User: The target is glutathione peroxidase from Pseudomonadota: MIKQLFGLVLSFFSAASVLAEPVAGSATDNGCPAALNFTLRELGSEKRVNLCEAYKGKVVLMVNTASKCGFTPQFDGLEKLYSDYKDRGLVVLGFPSNDFAGQDPGSEKEIKDFCELTYGVKFPMFEKTQVLKDNASPLYKVLGEMAGEHPSWNFHKYVLNTKGELIGSFSSFVTPQSDKLVKLIEANLP

The starting minibinder has 63 residues: SRDEDMAEMDALFKKWGDRARTPEMRELQRKMMKVMDDPDNDEPFQEYKKAMLKKKAEFEAEE

Here is the predicted structure of the unmutated complex.
Amino acid sequence: MIKQLFGLVLSFFSAASVLAEPVAGSATDNGCPAALNFTLRELGSEKRVNLCEAYKGKVVLMVNTASKCGFTPQFDGLEKLYSDYKDRGLVVLGFPSNDFAGQDPGSEKEIKDFCELTYGVKFPMFEKTQVLKDNASPLYKVLGEMAGEHPSWNFHKYVLNTKGELIGSFSSFVTPQSDKLVKLIEANLP
Amino acid sequence: SRDEDMAEMDALFKKWGDRARTPEMRELQRKMMKVMDDPDNDEPFQEYKKAMLKKKAEFEAEE
């Protein structure tokens, strides 16, 4: 009876920012969550980061970004969110992409310099990434499949819980300070 | 409500955003984004929405 009541409430919400149930993705052989089972290069660096080793156990906010987008003020909000919650188990991961109208055409050094100099970004940023459904990187293919939607513009946000399960998928119009996003993060912090 | 406006804006942007991309529309987006978390400052949000609806109407008339 209680599960039916929750099921009825949850089935009302089909294209939502917050998922009705966490989505684990496909099983992996090494115990890593599917969405973290990648090794990626840091922006403007030769350093490679195993996302599972670095971020498993944290709430992970993954964002496709662009330096020449009308939504670039969201860098301020993302950095504030990271600063406010990093010591409580949040990490923000930025993935620059040129997929939307060529709005990030610069070199990785130029993108890194822009983020650091203009917005003071200290959260991790990674190599330029393709995010459109038809040519998505392996990471964004997994995220898109888990969420049932791929980014439709810059600053789309995916949220993973501490088990690496997808719990939220938020469009560009959901700011880093929106109540839905912040409450989801807070409810899932370790 | 702001939530209903957000959903409508997302739908408009998804369908028409690429065709409506101009320096003027980018600046309206920037103004909107700076105040989106301020519930008392709805004007930039409504201004962007109106501009997008105008672009939609212009594109539909061309077809």

Where does it sit?

Expert: Its first two helices cover the target's Phe71, Trp153 and Phe173, with the target's Gly70, Pro73 and Thr175 alongside. All structures and binding effects here are computed, so experiments might show something different.

User: Is p.Phe13Val affinity-enhancing, affinity-reducing or neutral?

Expert: Affinity-reducing, by prediction. In helix 1, the binder's Phe13 rests against the target's Phe71, Trp153 and Phe173. Valine may be too short to span them, though the variant cannot be placed reliably. The start remains the parent sequence.

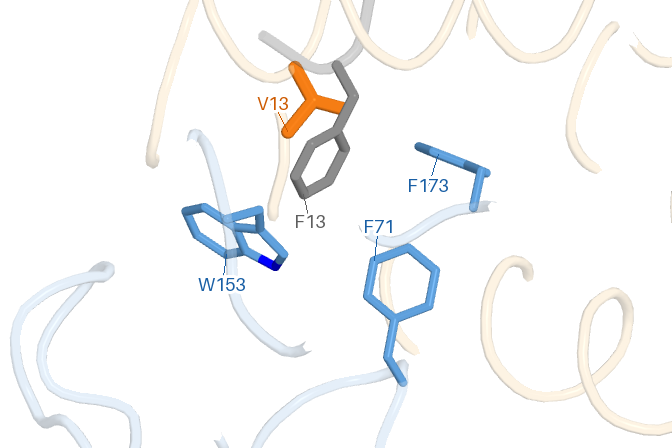
p.Phe13Val is overlaid on the earlier pose, with the old side chain gray, the new one orange, and target Phe71, Trp153 and Phe173 blue. Dashes in these pictures mark polar contacts in a single prediction; the text follows the consensus of the predictions, so the two can differ.

User: Does p.Arg21Ser strengthen or weaken binding?

Expert: It is predicted to strengthen it, and joins the parent sequence. This loop residue trades packing against target Ala101 and Trp153 for a hydrogen bond to target Gln103. Binder Asp18 gains a hydrogen bond to the Ala101 backbone, binder Asp10 switches from target Ser171 to Ser152, and binder Met6 reaches target Val174. A smaller residue may let helix 1 settle better.

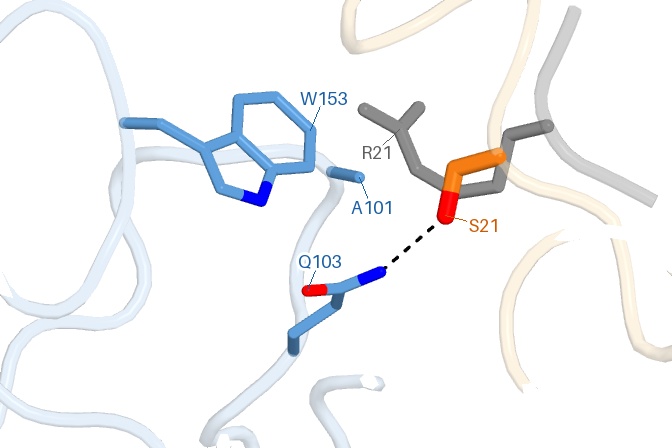
p.Arg21Ser is shown with target Ala101, Gln103 and Trp153.

User: Is binding lower or higher after p.Lys14His?

Expert: Much lower, as modelled. Lys14 in helix 1 lies against target Ser152, and a rigid ring may be a poor substitute for its flexible chain. With no dependable pose for the variant, that is tentative.

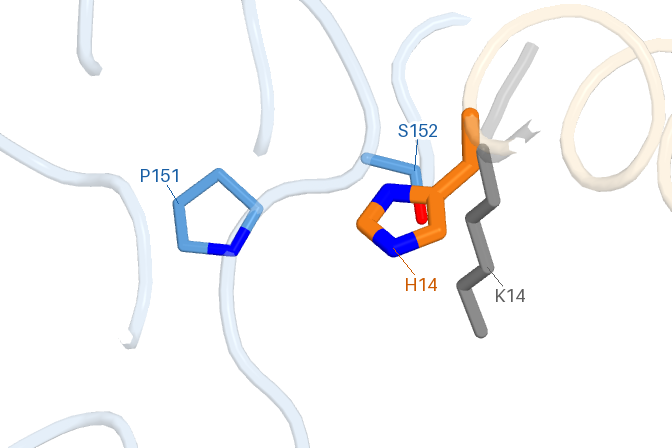
p.Lys14His is overlaid on the earlier pose beside target Pro151 and Ser152.

User: How would you classify p.Met32Leu + p.Asp37Thr?

Expert: As strongly affinity-reducing in the prediction. Met32 in helix 2 contacts target Phe71 and Phe173, while the binder's loop residue Asp37 hydrogen-bonds to target Thr175. The variant's placement is uncertain, and neither mutation can be blamed alone.

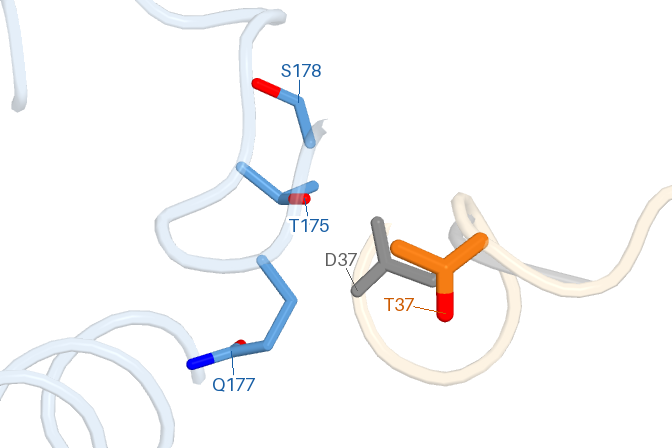
p.Asp37Thr is shown with target Thr175, Gln177 and Ser178.

User: Is p.Arg26Gln expected to strengthen or weaken binding?

Expert: It is expected to strengthen it, and is carried forward. Either side chain at this helix 2 position only grazes target Lys68, Cys69, Gly70 and Gln103, and binder Met6 loses target Val174. The contacts don't explain the gain.

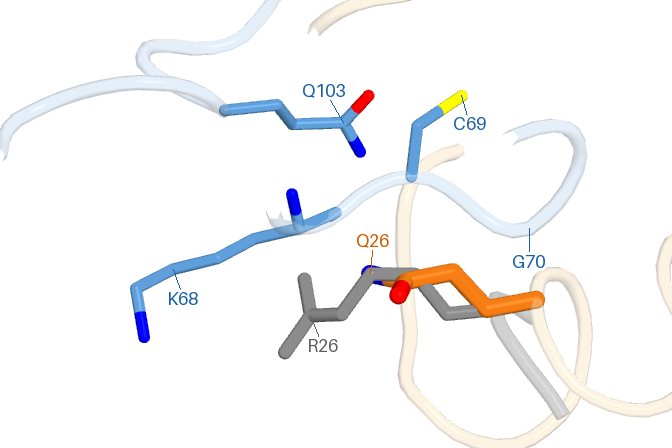
p.Arg26Gln is shown with target Lys68, Cys69, Gly70 and Gln103.

User: Is binding lower or higher with p.Ala7Leu + p.Ser21Ala?

Expert: Predicted binding is higher, so both enter the parent sequence. In helix 1, Leu7 packs against the target's Phe13 and Ser14, where alanine hardly reached. Binder Ala21 meets target Trp153, which serine only brushes in the parent. Binder Asp3 also gains hydrogen bonds to target Ser14 and the Ala15 backbone. Added nonpolar contact may help, but the credit cannot be divided.

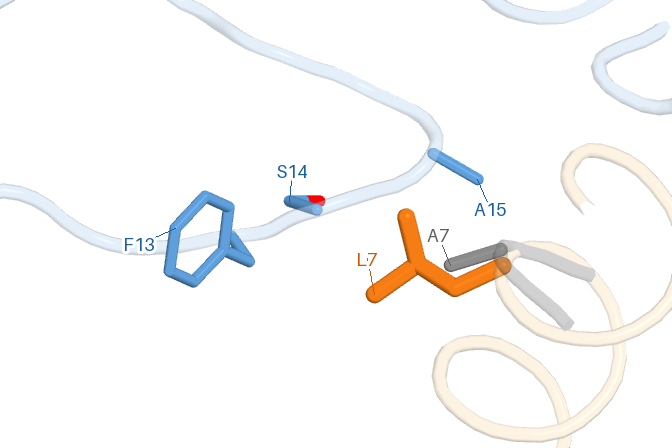
p.Ala7Leu is shown with target Phe13, Ser14 and Ala15.

User: Which class does p.Arg30Glu fall into?

Expert: Affinity-reducing, as computed. This helix 2 residue shifts from target Gly70 to Pro73, and binder Asp3 loses its hold on target Ser14 and Ala15. The site may prefer a long, positive side chain.

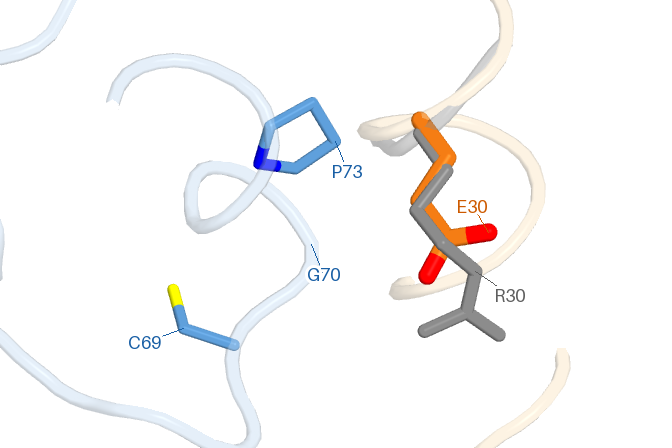
p.Arg30Glu is shown with target Cys69, Gly70 and Pro73.

User: Does p.Met36Phe strengthen or weaken binding?

Expert: It is predicted to weaken it. The loop residue still touches target Phe173 and Thr175, but binder Asp3 again loses its hydrogen bonds. Flexible methionine may fit here more easily than a ring.

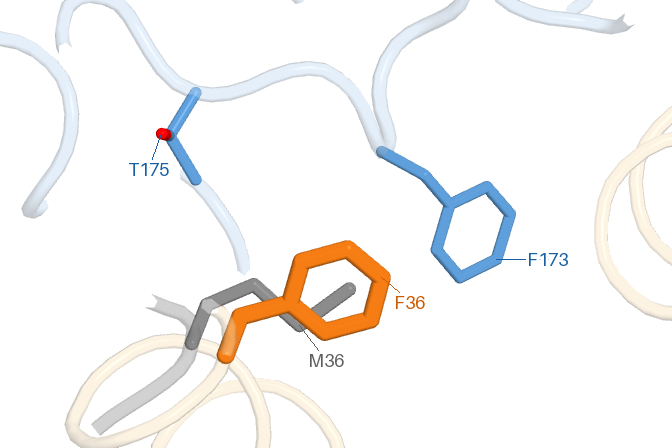
p.Met36Phe is shown with target Phe173 and Thr175.

User: Is binding lower or higher after p.Asp3Ser?

Expert: Lower, in the prediction. Early in helix 1, aspartate hydrogen-bonds to target Ser14 and the Ala15 backbone. Serine only skims Ala15, probably because it has less reach.

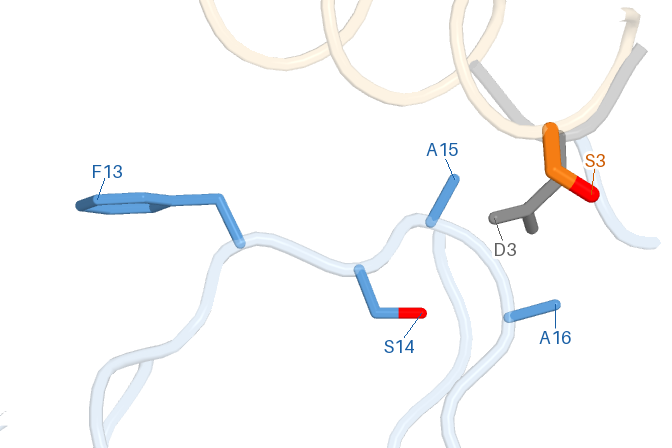
p.Asp3Ser is shown with target Phe13, Ser14, Ala15 and Ala16.

User: How does p.Ala21Gln classify?

Expert: As affinity-reducing, by prediction. The loop keeps its contact with target Trp153, but binder Phe13 loses target Ser152, and binder Asp3 its bond to target Ala15. Together with the arginine result, this suggests position 21 suits small residues.

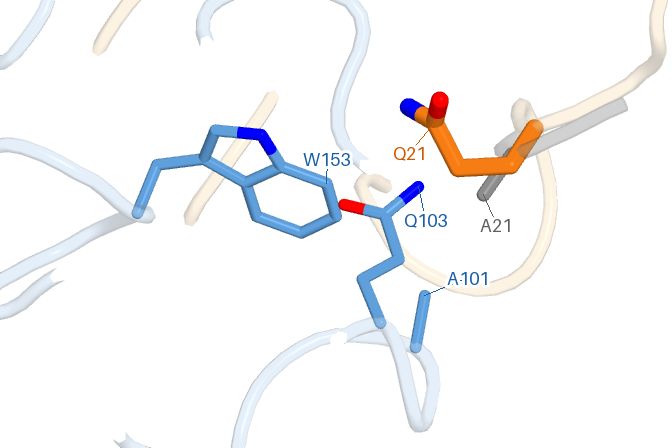
p.Ala21Gln is shown with target Ala101, Gln103 and Trp153.

User: Would p.Gln29Met strengthen or weaken binding?

Expert: It is expected to weaken it. Both residues pack from helix 2 against target Gly70 and Phe71, but methionine cannot donate glutamine's hydrogen bond to the Gly70 backbone. Binder Ala21 also loses target Trp153. New hydrogen bonds from binder Gln26 to target Gly70 and Gln103 apparently don't compensate.

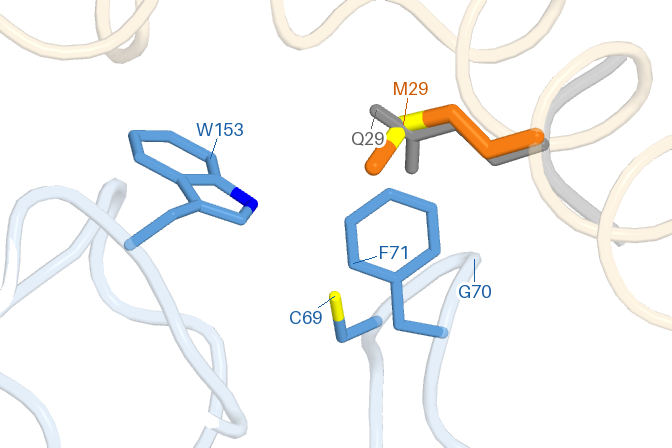
p.Gln29Met is shown with target Cys69, Gly70, Phe71 and Trp153.

User: Is binding lower or higher after p.Phe13Leu?

Expert: Higher, as modelled, and this becomes the parent sequence. Leucine gives up target Ser152 but keeps Phe71, Trp153 and Phe173. Binder Met6 regains target Val174, and binder Asp10 packs against target Ser171 and Phe173, although binder Asp3 loses target Ser14 and Ala15. Leucine may be long enough to reach the aromatic rings yet compact enough to seat the helix better.

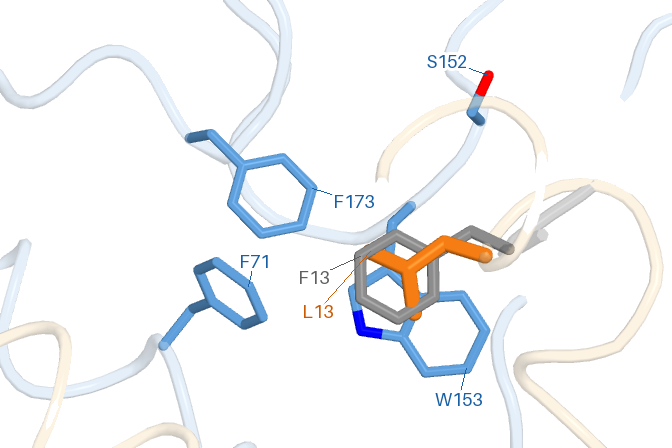
p.Phe13Leu is shown with target Phe71, Ser152, Trp153 and Phe173.

User: How would you classify p.Gln26Glu + p.Arg30Lys?

Expert: Neutral in predicted affinity, so the parent sequence stays. In helix 2, Glu26 hydrogen-bonds to target Gln103, which glutamine only grazed. Binder Lys30 keeps arginine's packing against target Gly70 and Pro73 and adds a backbone-to-backbone hydrogen bond with Gly70. Extra bonds need not help, perhaps because they replace bonds to water.

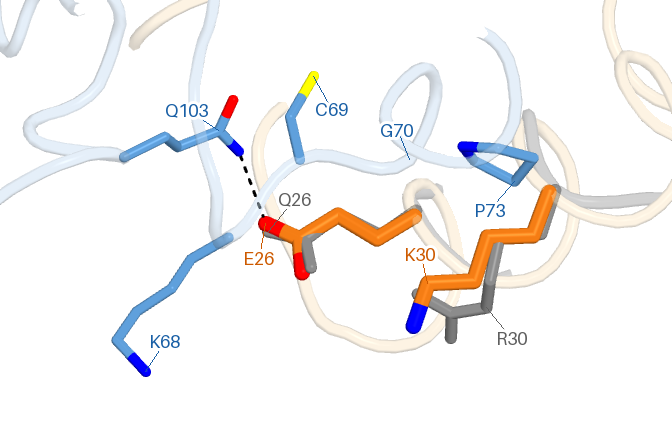
p.Gln26Glu + p.Arg30Lys is shown with target Lys68, Cys69, Gly70, Pro73 and Gln103.

User: Does p.Met9Asp strengthen or weaken binding?

Expert: It is predicted to weaken it greatly. This helix 1 position still touches target Phe173, while binder Asp10 loses that contact. Replacing a nonpolar chain with a carboxylate against the ring probably carries a steep cost in lost hydration.

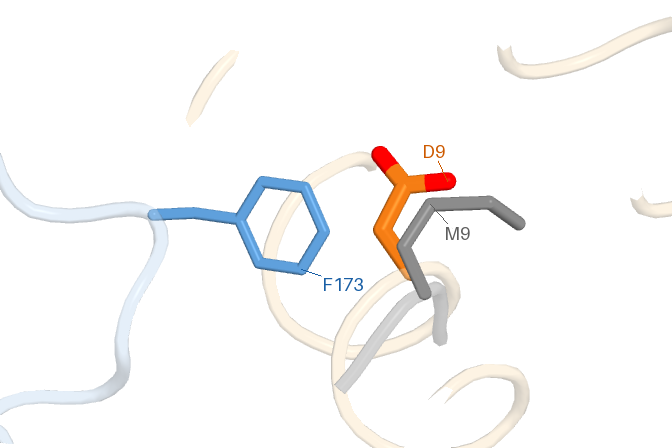
p.Met9Asp is shown with target Phe173.

User: Is binding lower or higher with p.Leu13Trp + p.Gly17Ile?

Expert: Far lower, as computed. In helix 1, Trp13 keeps target Trp153 and Phe173 but loses Phe71, and Ile17 presses on Trp153, which glycine scarcely met. Despite new contacts elsewhere, binder Met6, Met9 and Asp10 lose target Val174, Phe173 and Ser152, respectively. The combined bulk may displace the helix, but neither mutation is isolated.

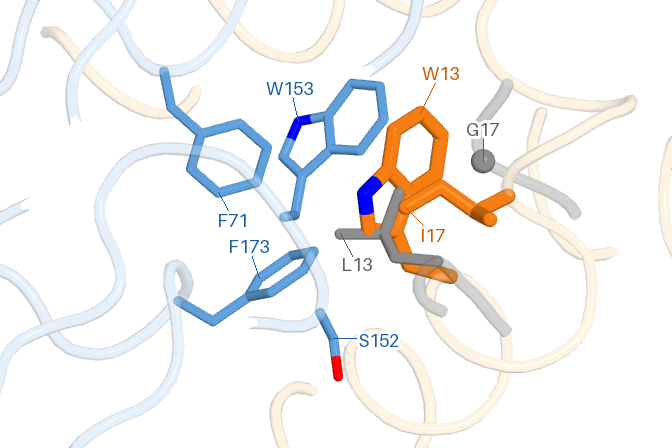
p.Leu13Trp + p.Gly17Ile is shown with target Phe71, Ser152, Trp153 and Phe173.

User: Is p.Leu13Arg affinity-enhancing, affinity-reducing or neutral?

Expert: Strongly affinity-reducing, by prediction. Arginine keeps target Trp153 and Phe173 and hydrogen-bonds to target Ser172, but loses Phe71, while binder Met6 loses target Val174. A charge among aromatic rings probably costs more than the new contacts return.

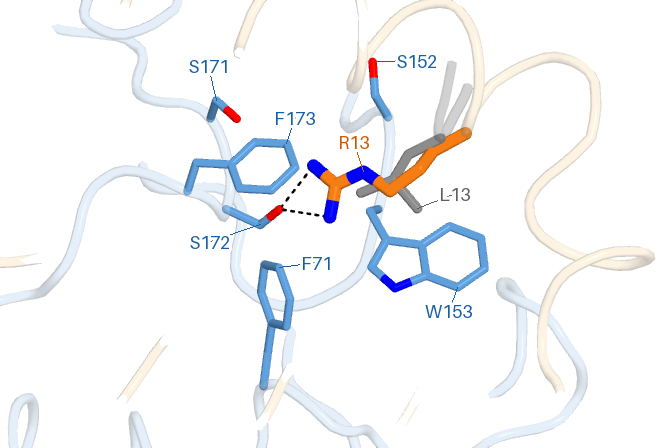
p.Leu13Arg is shown with target Phe71, Ser152, Trp153, Ser171, Ser172 and Phe173.

User: Which design is best overall?

Expert: It carries p.Ala7Leu + p.Phe13Leu + p.Arg21Ala + p.Arg26Gln and is predicted to bind far better than the start. In its confidently modelled interface, binder Asp3 forms a salt bridge with target Lys180. Its sequence is: SRDEDMLEMDALLKKWGDRAATPEMQELQRKMMKVMDDPDNDEPFQEYKKAMLKKKAEFEAEE

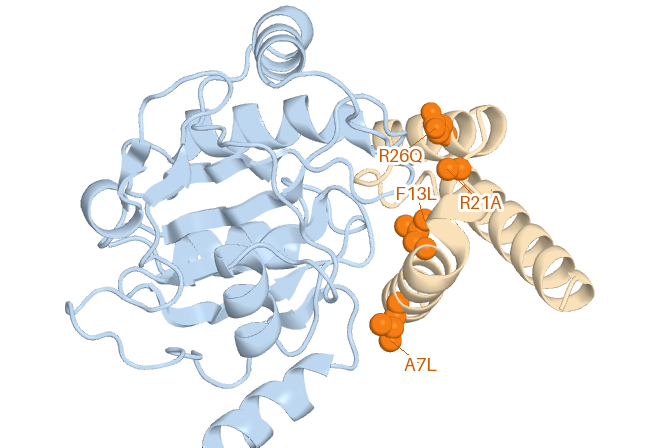
The whole complex has the target pale blue, the binder pale orange and the side chains that differ from the start as orange spheres.

User: What does this target want from a binder?

Expert: The predictions favor nonpolar cover for the target's Phe71, Trp153 and Phe173: a medium-sized leucine at binder position 13, supported by Met6, Met9, Met32, Met36 and Tyr48. Around that core, they favor a small residue at 21, glutamine over arginine at 26, lysine at 14, a long positive chain at 30, and polar Asp3 and Gln29. Binder Asp10, Asp18 and Asp37 supply further hydrogen bonds, and Leu7 is supported only together with Ala21.

They argue against charge at binder positions 9 and 13, valine at 13, added bulk at 13 and 17 together, and rings at 14 or 36.